An exposed stretch of β-sheet poses two chemical problems at once. Its backbone amides and carbonyls need hydrogen-bond partners in the right geometry once water is displaced, while its side chains, some greasy and some charged, each need a suitable neighbour. The site here is a mostly β-strand surface of a Fusarium beta-glucosidase, and the binder is a 124-residue nanobody.

The target sequence is: MSSGLDSVIPPTTTATAYPTGPVMEGGQVDLWDTLVKVTADITNAGQMDGAEAAQFYVSIPVAPLRQLRGITKPFIKAGEITAVDFELTRRDLSVWDTVEQKWLLSSGDYAIFVGASSRILPLEGKLTI

The starting nanobody is: QVQLVESGGGSVQAGGSLRLSCAASGSTISNYVMAWFRQAPGKGREGVAVIGSGALYADAVKGRFTISQDNAKNTLYLQMNSLKPEDTAMYYCAAPPKNPLYIESLLPEYYDYWGQGTQVTVSS

Folding the sequences together gives this model.
Amino acid sequence: MSSGLDSVIPPTTTATAYPTGPVMEGGQVDLWDTLVKVTADITNAGQMDGAEAAQFYVSIPVAPLRQLRGITKPFIKAGEITAVDFELTRRDLSVWDTVEQKWLLSSGDYAIFVGASSRILPLEGKLTI
Amino acid sequence: QVQLVESGGGSVQAGGSLRLSCAASGSTISNYVMAWFRQAPGKGREGVAVIGSGALYADAVKGRFTISQDNAKNTLYLQMNSLKPEDTAMYYCAAPPKNPLYIESLLPEYYDYWGQGTQVTVSS
Repeated sequence: MSSGLDSVIPPTTTATAYPTGPVMEGGQVDLWDTLVKVTADITNAGQMDGAEAAQFYVSIPVAPLRQLRGITKPFIKAGEITAVDFELTRRDLSVWDTVEQKWLLSSGDYAIFVGASSRILPLEGKLTI
Repeated sequence: QVQLVESGGGSVQAGGSLRLSCAASGSTISNYVMAWFRQAPGKGREGVAVIGSGALYADAVKGRFTISQDNAKNTLYLQMNSLKPEDTAMYYCAAPPKNPLYIESLLPEYYDYWGQGTQVTVSS
């Protein structure tokens, strides 16, 4: 039995990786599966018809900053609302792991943001993975 | 606090059909994204279908399964056609916590409310 050397536990906080399929001849084939769809209502509050930009960002718990994951620019009549969808694949929610040489989907609380730009994101939701 | 009760499971031959129901009480399902999950022995729960602003399906069931709801009866449905032995599992209905965004997720960790499940067995 090892003596006191086993009493020190490294201070490691590692997000738990979600199980992933095997790496196949064509790569990680399950990366392109849609796992999540986010719907936001976009309102043209102006007086004129026009295209309205909507940007979707995801904050991944193991990644440094929220990432742009979608842009759309629906045409909306003045005063009207339209729903826009963003589909998020396993790839969109994963981070490249240089040690494992594959995309890993980490468990945890992800944040979803929708708005006009990176600075104007009034819609926020939590996605637990 | 919503309560969910599944029914409609059973045994069927491959190629057959079943319709699952999930009766909800304690809250109106039109206020929720609703989902079906399944769990085969020795495996984790996997998403099957989600209904919200539209529907989201796992690739394995696209074209064979249809999720729907009847708001007047406060009931969620899963129509399962062209059943295969690999569809054998305990099927669960689920609902998430309230969310400012409308999020349809095939991942089980998003969901807080679960029914007891109904068994589906598909024999070859």

Numbering runs sequentially along each chain, with no antibody scheme. Every structure and every effect on binding is computed by a predictive model, and none is measured.

In the starting model, CDR3 runs between two target strands, pairing its backbone with Leu35, Lys37 and Thr39 on one and Thr128 on the other. CDR2 sits alongside, against the target's Thr34, Val36 and Thr39. Each mutant is made from the running best, initially this design.

## Glu104Arg in CDR3

What Glu104Arg does to predicted binding is weaken it severely. The binder's Glu104 pairs its backbone with the target's Lys37, lies against that side chain and forms a salt bridge with it. With arginine, the model cannot place the nanobody reliably. The likely cause is that an attraction has become a repulsion between positive charges. Glutamate stays.

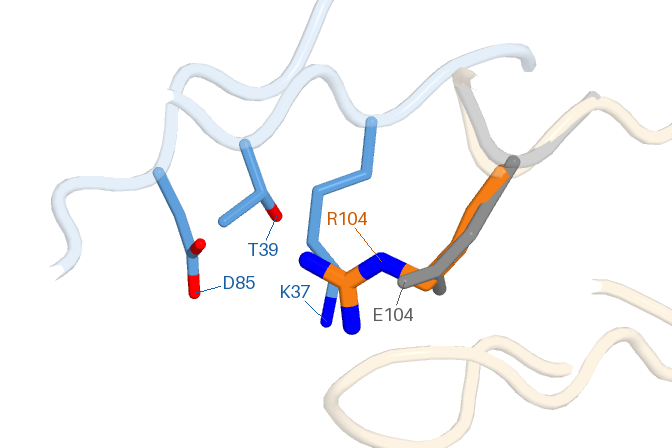
Glu104Arg laid onto the earlier pose near target Lys37, Thr39 and Asp85, with the old side chain gray, the new one orange and target residues blue. Each close-up shows one of several predicted models, with close polar atoms joined by dashes; only those that persist from model to model count as bonds in the text.

## Ser53Arg in CDR2

Carrying Ser53Arg, the binder is predicted to bind much like the running best. Serine touches the target's Thr39 and hydrogen-bonds to it. Arginine still touches it but trades the hydrogen bond for a salt bridge to the target's Asp41, while the binder's Tyr102 loses its packing against Thr39. Gains and losses seem to cancel, and the mutation is not kept.

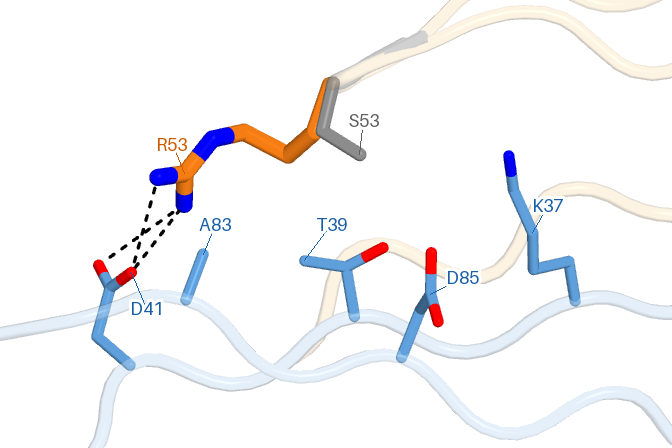
Ser53Arg with target Lys37, Thr39 and Asp41.

## Leu101Asp in CDR3

When Leu101Asp is applied, contact with the target should weaken drastically, according to the model. Leucine sits in a largely hydrophobic pocket formed by the target's Val38, Ile112, Val114, Leu123, Glu124 and Gly125. The aspartate mutant has no dependable binding mode. Burying a carboxylate here would presumably cost its hydration with little in return, so leucine remains.

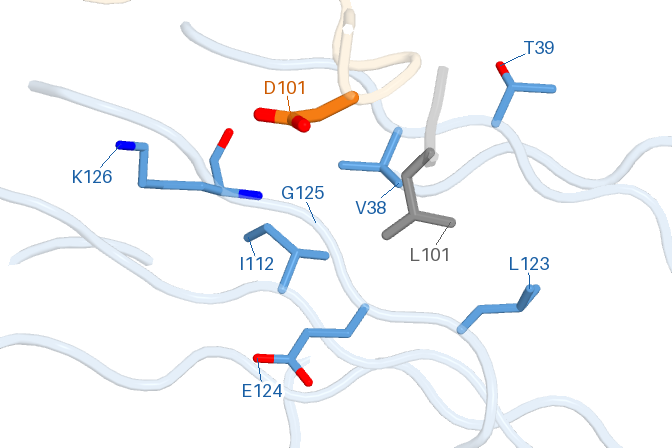
Leu101Asp laid onto the earlier pose, among target Val38, Ile112 and Leu123.

## Leu107Tyr in CDR3

The predicted affinity of the Leu107Tyr mutant, set against the running best, comes out about even. Leucine lies against the target's Tyr18, Leu35 and Ile129, and tyrosine extends this to Val36 and Leu105. Meanwhile the binder's Glu109 stops resting on Tyr18. That loss, or the cost of bringing a hydroxyl among nonpolar groups, may offset the wider reach. The mutation is dropped.

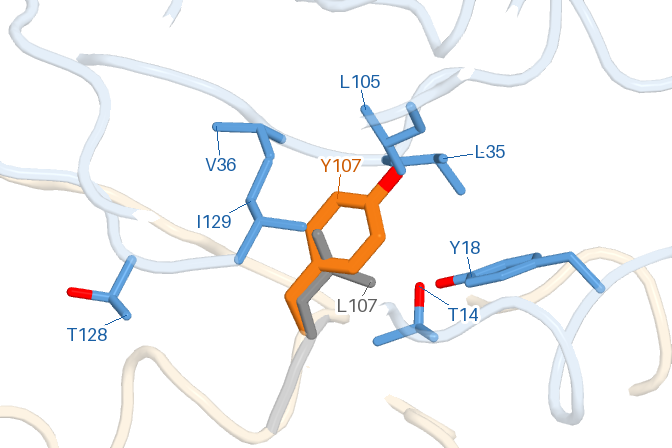
Leu107Tyr, with the old binder laid onto the new pose, near target Tyr18, Leu35, Val36, Leu105 and Ile129.

## Pro100Tyr/Tyr110Ile in CDR3

What Pro100Tyr/Tyr110Ile does to modelled binding is weaken it greatly. Binder position 100 only grazes the target's Glu124 before and after. Isoleucine at 110 keeps tyrosine's contact with the target's Leu127 but loses the backbone pairing with Thr128.

Elsewhere, the binder's Leu56 and Leu101 lose touch with target Val36 and Gly125, respectively. The binder's Ser105 gains a hydrogen bond to the backbone of target Leu35, and its Asp59 moves away from the like-charged target Asp33, evidently without compensating. The lost pairing could be responsible, as could losing proline's rigidity. Neither mutation is kept.

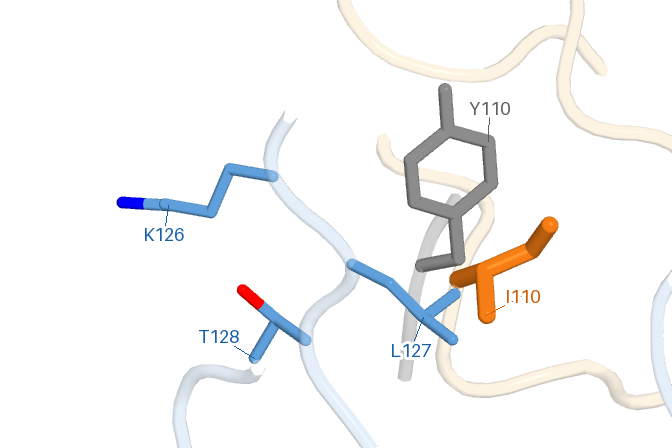
Tyr110Ile beside target Lys126, Leu127 and Thr128.

## Tyr102Val in CDR3

Carrying Tyr102Val, the binder is expected to bind better than the running best. Both residues pair their backbone with the target's Thr39 and lean against it, so the contacts do not explain the gain. One possibility is that β-branched valine favors the extended conformation that strand pairing requires. This mutant becomes the running best.

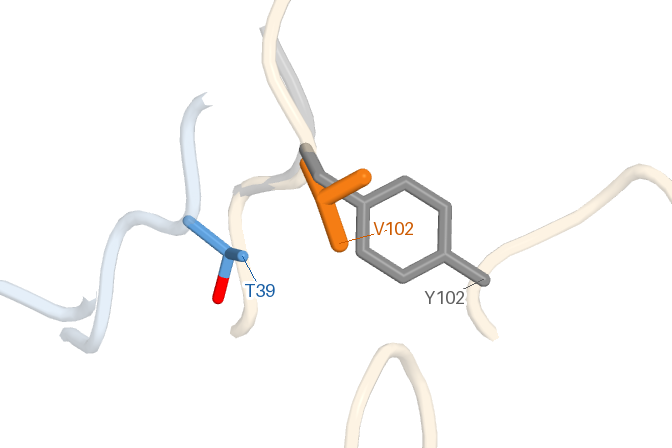
Tyr102Val next to target Thr39.

## Leu101Phe/Leu107Phe in CDR3

When Leu101Phe/Leu107Phe is applied, the computed hold on the target strengthens. The binder's Phe101 meets the same pocket residues as leucine did, which by now include the target's Ala40. Its Phe107 retains target Tyr18, Leu35 and Ile129 and adds Val36, Leu93 and Leu105. The binder's Val102 gives up its packing against target Thr39.

Larger nonpolar side chains plausibly fill both sites more completely. The new contacts are at 107, but the mutations arrive together and neither can claim the gain alone. Both join Val102 in the running best.

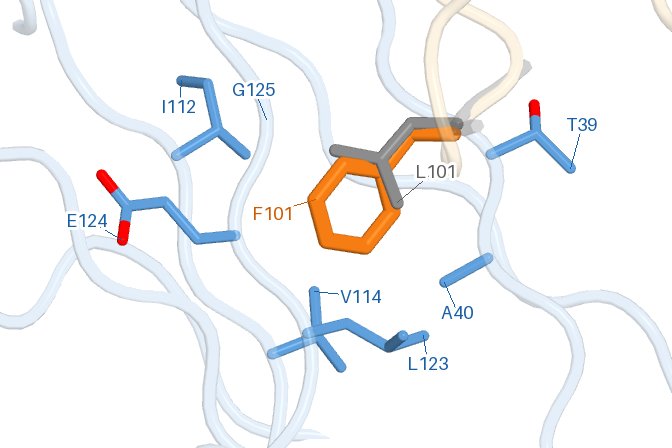
Leu101Phe among target Ala40, Ile112, Val114 and Leu123.

## Leu56Pro/Leu106Glu in CDR2 and CDR3

Set against the running best, the predicted affinity of Leu56Pro/Leu106Glu comes out far behind. The binder's Leu56 covers target Thr34 and Val36, and its Leu106 both contacts target Leu35 and pairs with that backbone. Neither replacement holds a stable contact. The nanobody shifts, taking its Ser53 away from target Thr39 and its Asp59 away from target Asp33. Proline may distort CDR2, and glutamate may sit poorly beside a leucine, but their effects cannot be separated. Both are discarded.

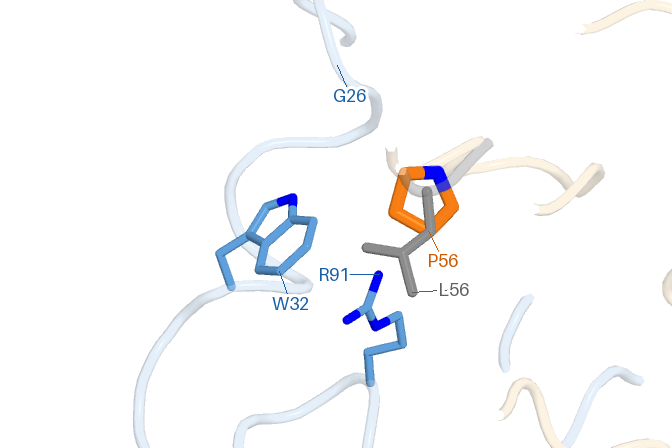
Leu56Pro, with the old binder laid onto the new pose, and target Gly26, Trp32 and Arg91.

## Leu56Ile in CDR2

What Leu56Ile does to predicted binding is leave it essentially as is. Leucine contacts the target's Thr34 and Val36, whereas isoleucine rests against Lys37. One modest patch of contact apparently substitutes for another, and the running best keeps leucine.

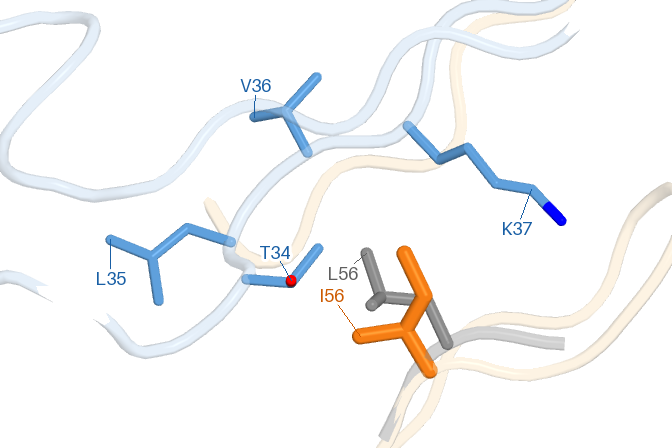
Leu56Ile alongside target Thr34, Leu35, Val36 and Lys37.

## Tyr110His in CDR3

Carrying Tyr110His, the binder is modelled as binding far worse than the running best. Histidine still lies on the target's Leu127 and hydrogen-bonds to the backbone of Thr128, but the bond between the two main chains is gone. The earlier mutant containing Ile110 loses that same bond, which suggests that tyrosine helps hold this end of CDR3 in register. Tyrosine stays.

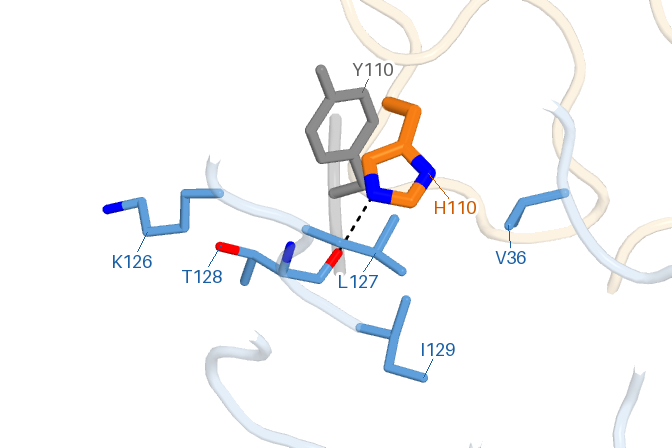
Tyr110His with target Val36, Leu127 and Thr128.

## Pro108Ser in CDR3

When Pro108Ser is applied, the modelled grip on the target persists almost unchanged. Proline and serine alike only brush the target's Tyr18. There is little contact to lose, and the loop seems not to depend on the proline ring here. The mutation is not carried forward.

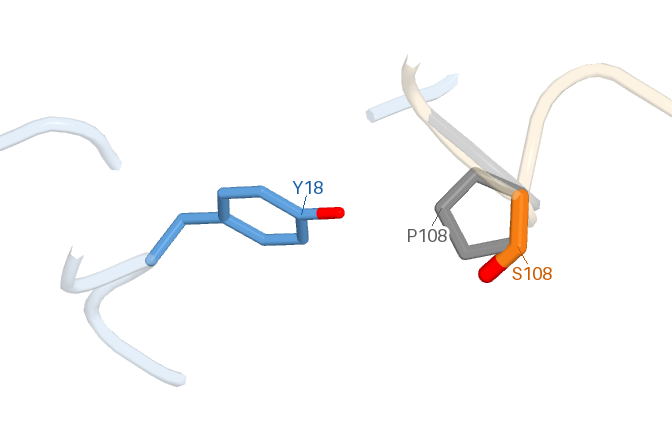
Pro108Ser near target Tyr18.

## Phe107Ile in CDR3

The computed affinity of the Phe107Ile mutant comes out behind that of the running best. Isoleucine holds on to the target's Leu35 and Ile129 but no longer reaches Tyr18, Val36, Leu93 or Leu105. Since both residues are hydrophobic, size and shape probably make the difference. Phenylalanine is retained, although this comparison with isoleucine does not tell us how much it gained over the original leucine.

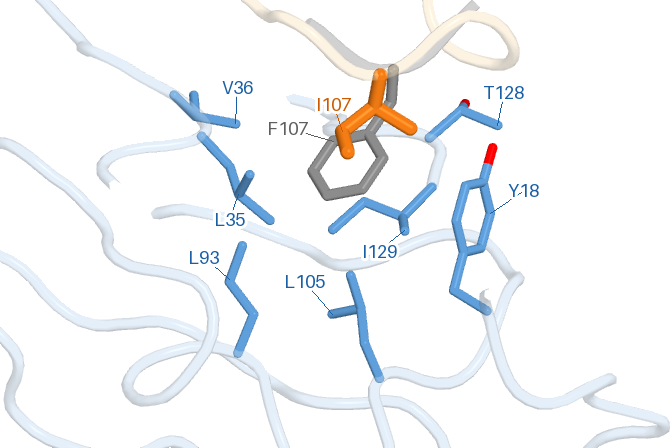
Phe107Ile among target Tyr18, Leu35, Val36, Leu93, Leu105 and Ile129.

## Gly54Val/Leu106Ser in CDR2 and CDR3

What Gly54Val/Leu106Ser does to expected binding is weaken it. Binder position 54 stays at the fringe of the target's Lys37. Serine at 106 preserves the backbone pairing with target Leu35, but replaces leucine's nonpolar contact with another hydrogen bond to that backbone. The nanobody moves, its Ser53 leaving target Thr39 and its Leu56 leaving target Thr34. Either the lost leucine packing or strain from replacing a flexible glycine could be the cause, and neither mutation is kept.

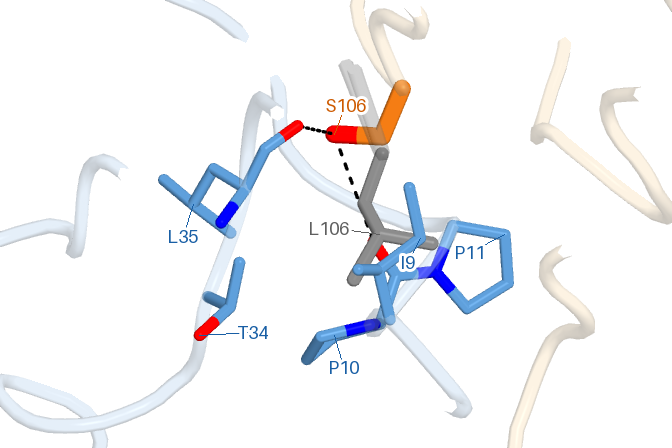
Leu106Ser with target Pro10, Thr34 and Leu35.

## Glu109Phe in CDR3

Carrying Glu109Phe, the binder is predicted to bind about as well as the running best. Glutamate hydrogen-bonds to the target's Tyr18 and lies against Tyr18, Thr128 and Ile129. Phenylalanine keeps the latter two and exchanges Tyr18 for the target's Pro10. New nonpolar contact may make up for the lost hydrogen bond. Glutamate remains.

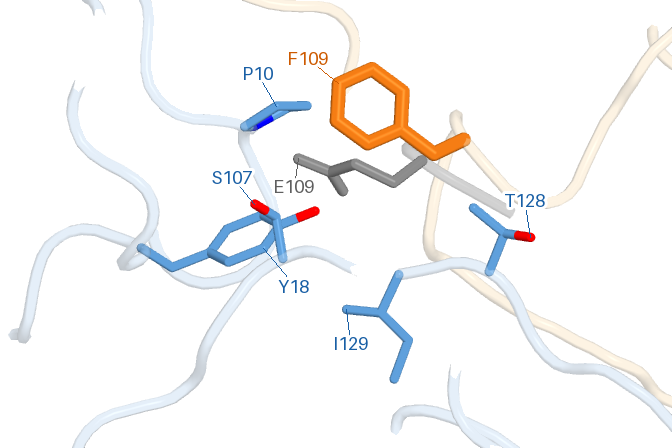
Glu109Phe near target Pro10, Tyr18, Thr128 and Ile129.

## Ala55Gly in CDR2

When Ala55Gly is applied, binding is expected to stay much as it is. Either residue makes only glancing contact with the target's Lys37, but other binder residues adjust. Ser53 leaves target Thr39 and uses its backbone to hydrogen-bond with Lys37, while Val102 settles back against Thr39. The two arrangements appear about equivalent, and alanine is kept.

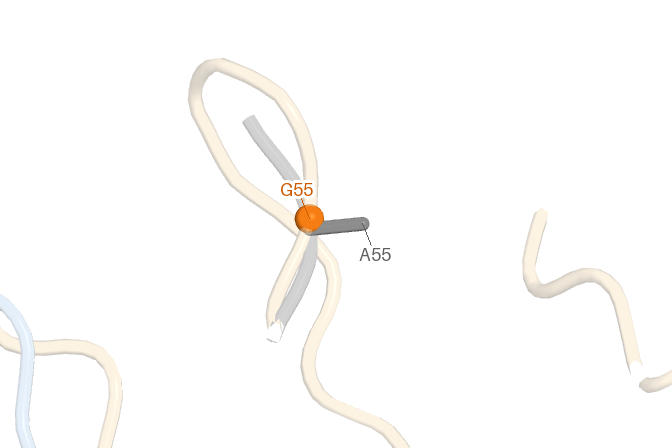
Ala55Gly, with no target residue close enough to be drawn.

## Ile103Gln in CDR3

The predicted affinity of the Ile103Gln mutant, set against the running best, comes out far behind. Isoleucine is only in light contact with the target's Val36, Lys37, Val38, Ile112, Lys126 and Leu127, yet with glutamine the model finds no convincing placement. Those neighbours are mostly nonpolar and span both strands that CDR3 pairs with. Isoleucine may therefore cover a hydrophobic seam where an amide would lack partners. The mutation is rejected.

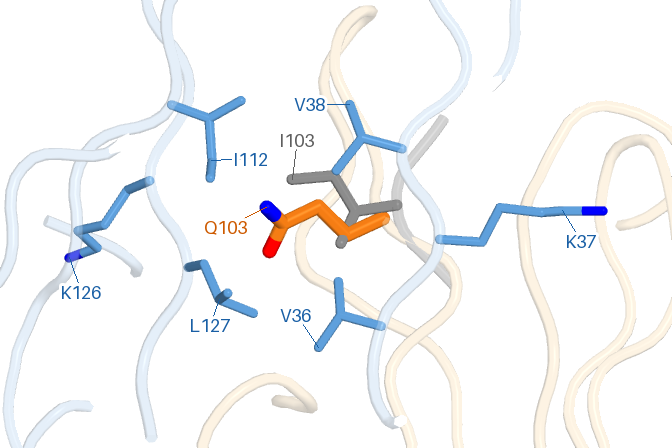
Ile103Gln laid onto the earlier pose, near target Val36, Val38, Ile112 and Leu127.

## Leu56Phe/Asn99Trp in CDR2 and CDR3

What Leu56Phe/Asn99Trp does to computed binding is weaken it sharply. Phenylalanine keeps leucine's contacts with the target's Thr34 and Val36 and adds Leu35. Tryptophan leans on the target's Lys126 but loses the hydrogen bond that asparagine makes to its backbone. That bond is a reasonable suspect, though the bulk of either ring could also be responsible. Neither mutation is adopted.

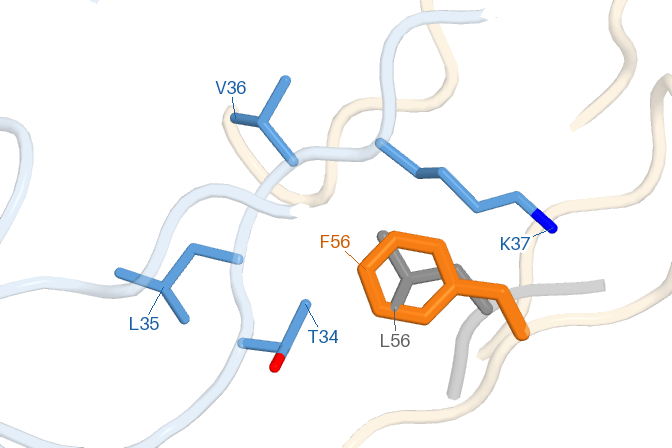
Leu56Phe beside target Thr34, Leu35, Val36 and Lys37.

## What this target wants

The best design overall is Leu101Phe/Tyr102Val/Leu107Phe, which has a confidently modelled interface and is predicted to bind far better than the start.

Its sequence is: QVQLVESGGGSVQAGGSLRLSCAASGSTISNYVMAWFRQAPGKGREGVAVIGSGALYADAVKGRFTISQDNAKNTLYLQMNSLKPEDTAMYYCAAPPKNPFVIESLFPEYYDYWGQGTQVTVSS

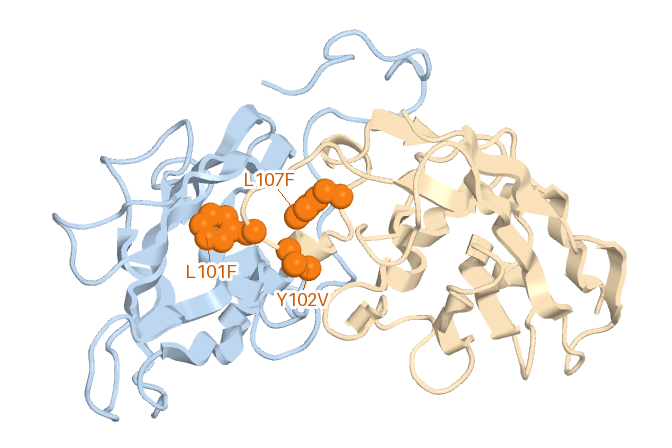
The whole final complex, with the target pale blue, the binder pale orange and the side chains that differ from the start as orange spheres.

The predictions favor a CDR3 that behaves as part of the target's sheet. Binder positions 102, 104 and 106 pair with target Thr39, Lys37 and Leu35, and position 110 pairs with Thr128. Along that frame, they favor valine over tyrosine at 102, glutamate at 104 opposite the lysine, and tyrosine at 110. They also favor large nonpolar side chains at 101 and 107, with two phenylalanines the best combination tried, and a hydrophobic residue at 103, however light its contacts look. The binder's Leu106 and Asn99 seem worth keeping, though the evidence comes only from double mutants.

The predictions argue against a carboxylate at 101, a positive charge at 104, a polar amide at 103, shrinking 107 to isoleucine, and changes that break the backbone pairing at 110. Binder positions 53, 55, 56, 108 and 109 each tolerate the single substitution tried, but none gains from it, even when a new salt bridge forms.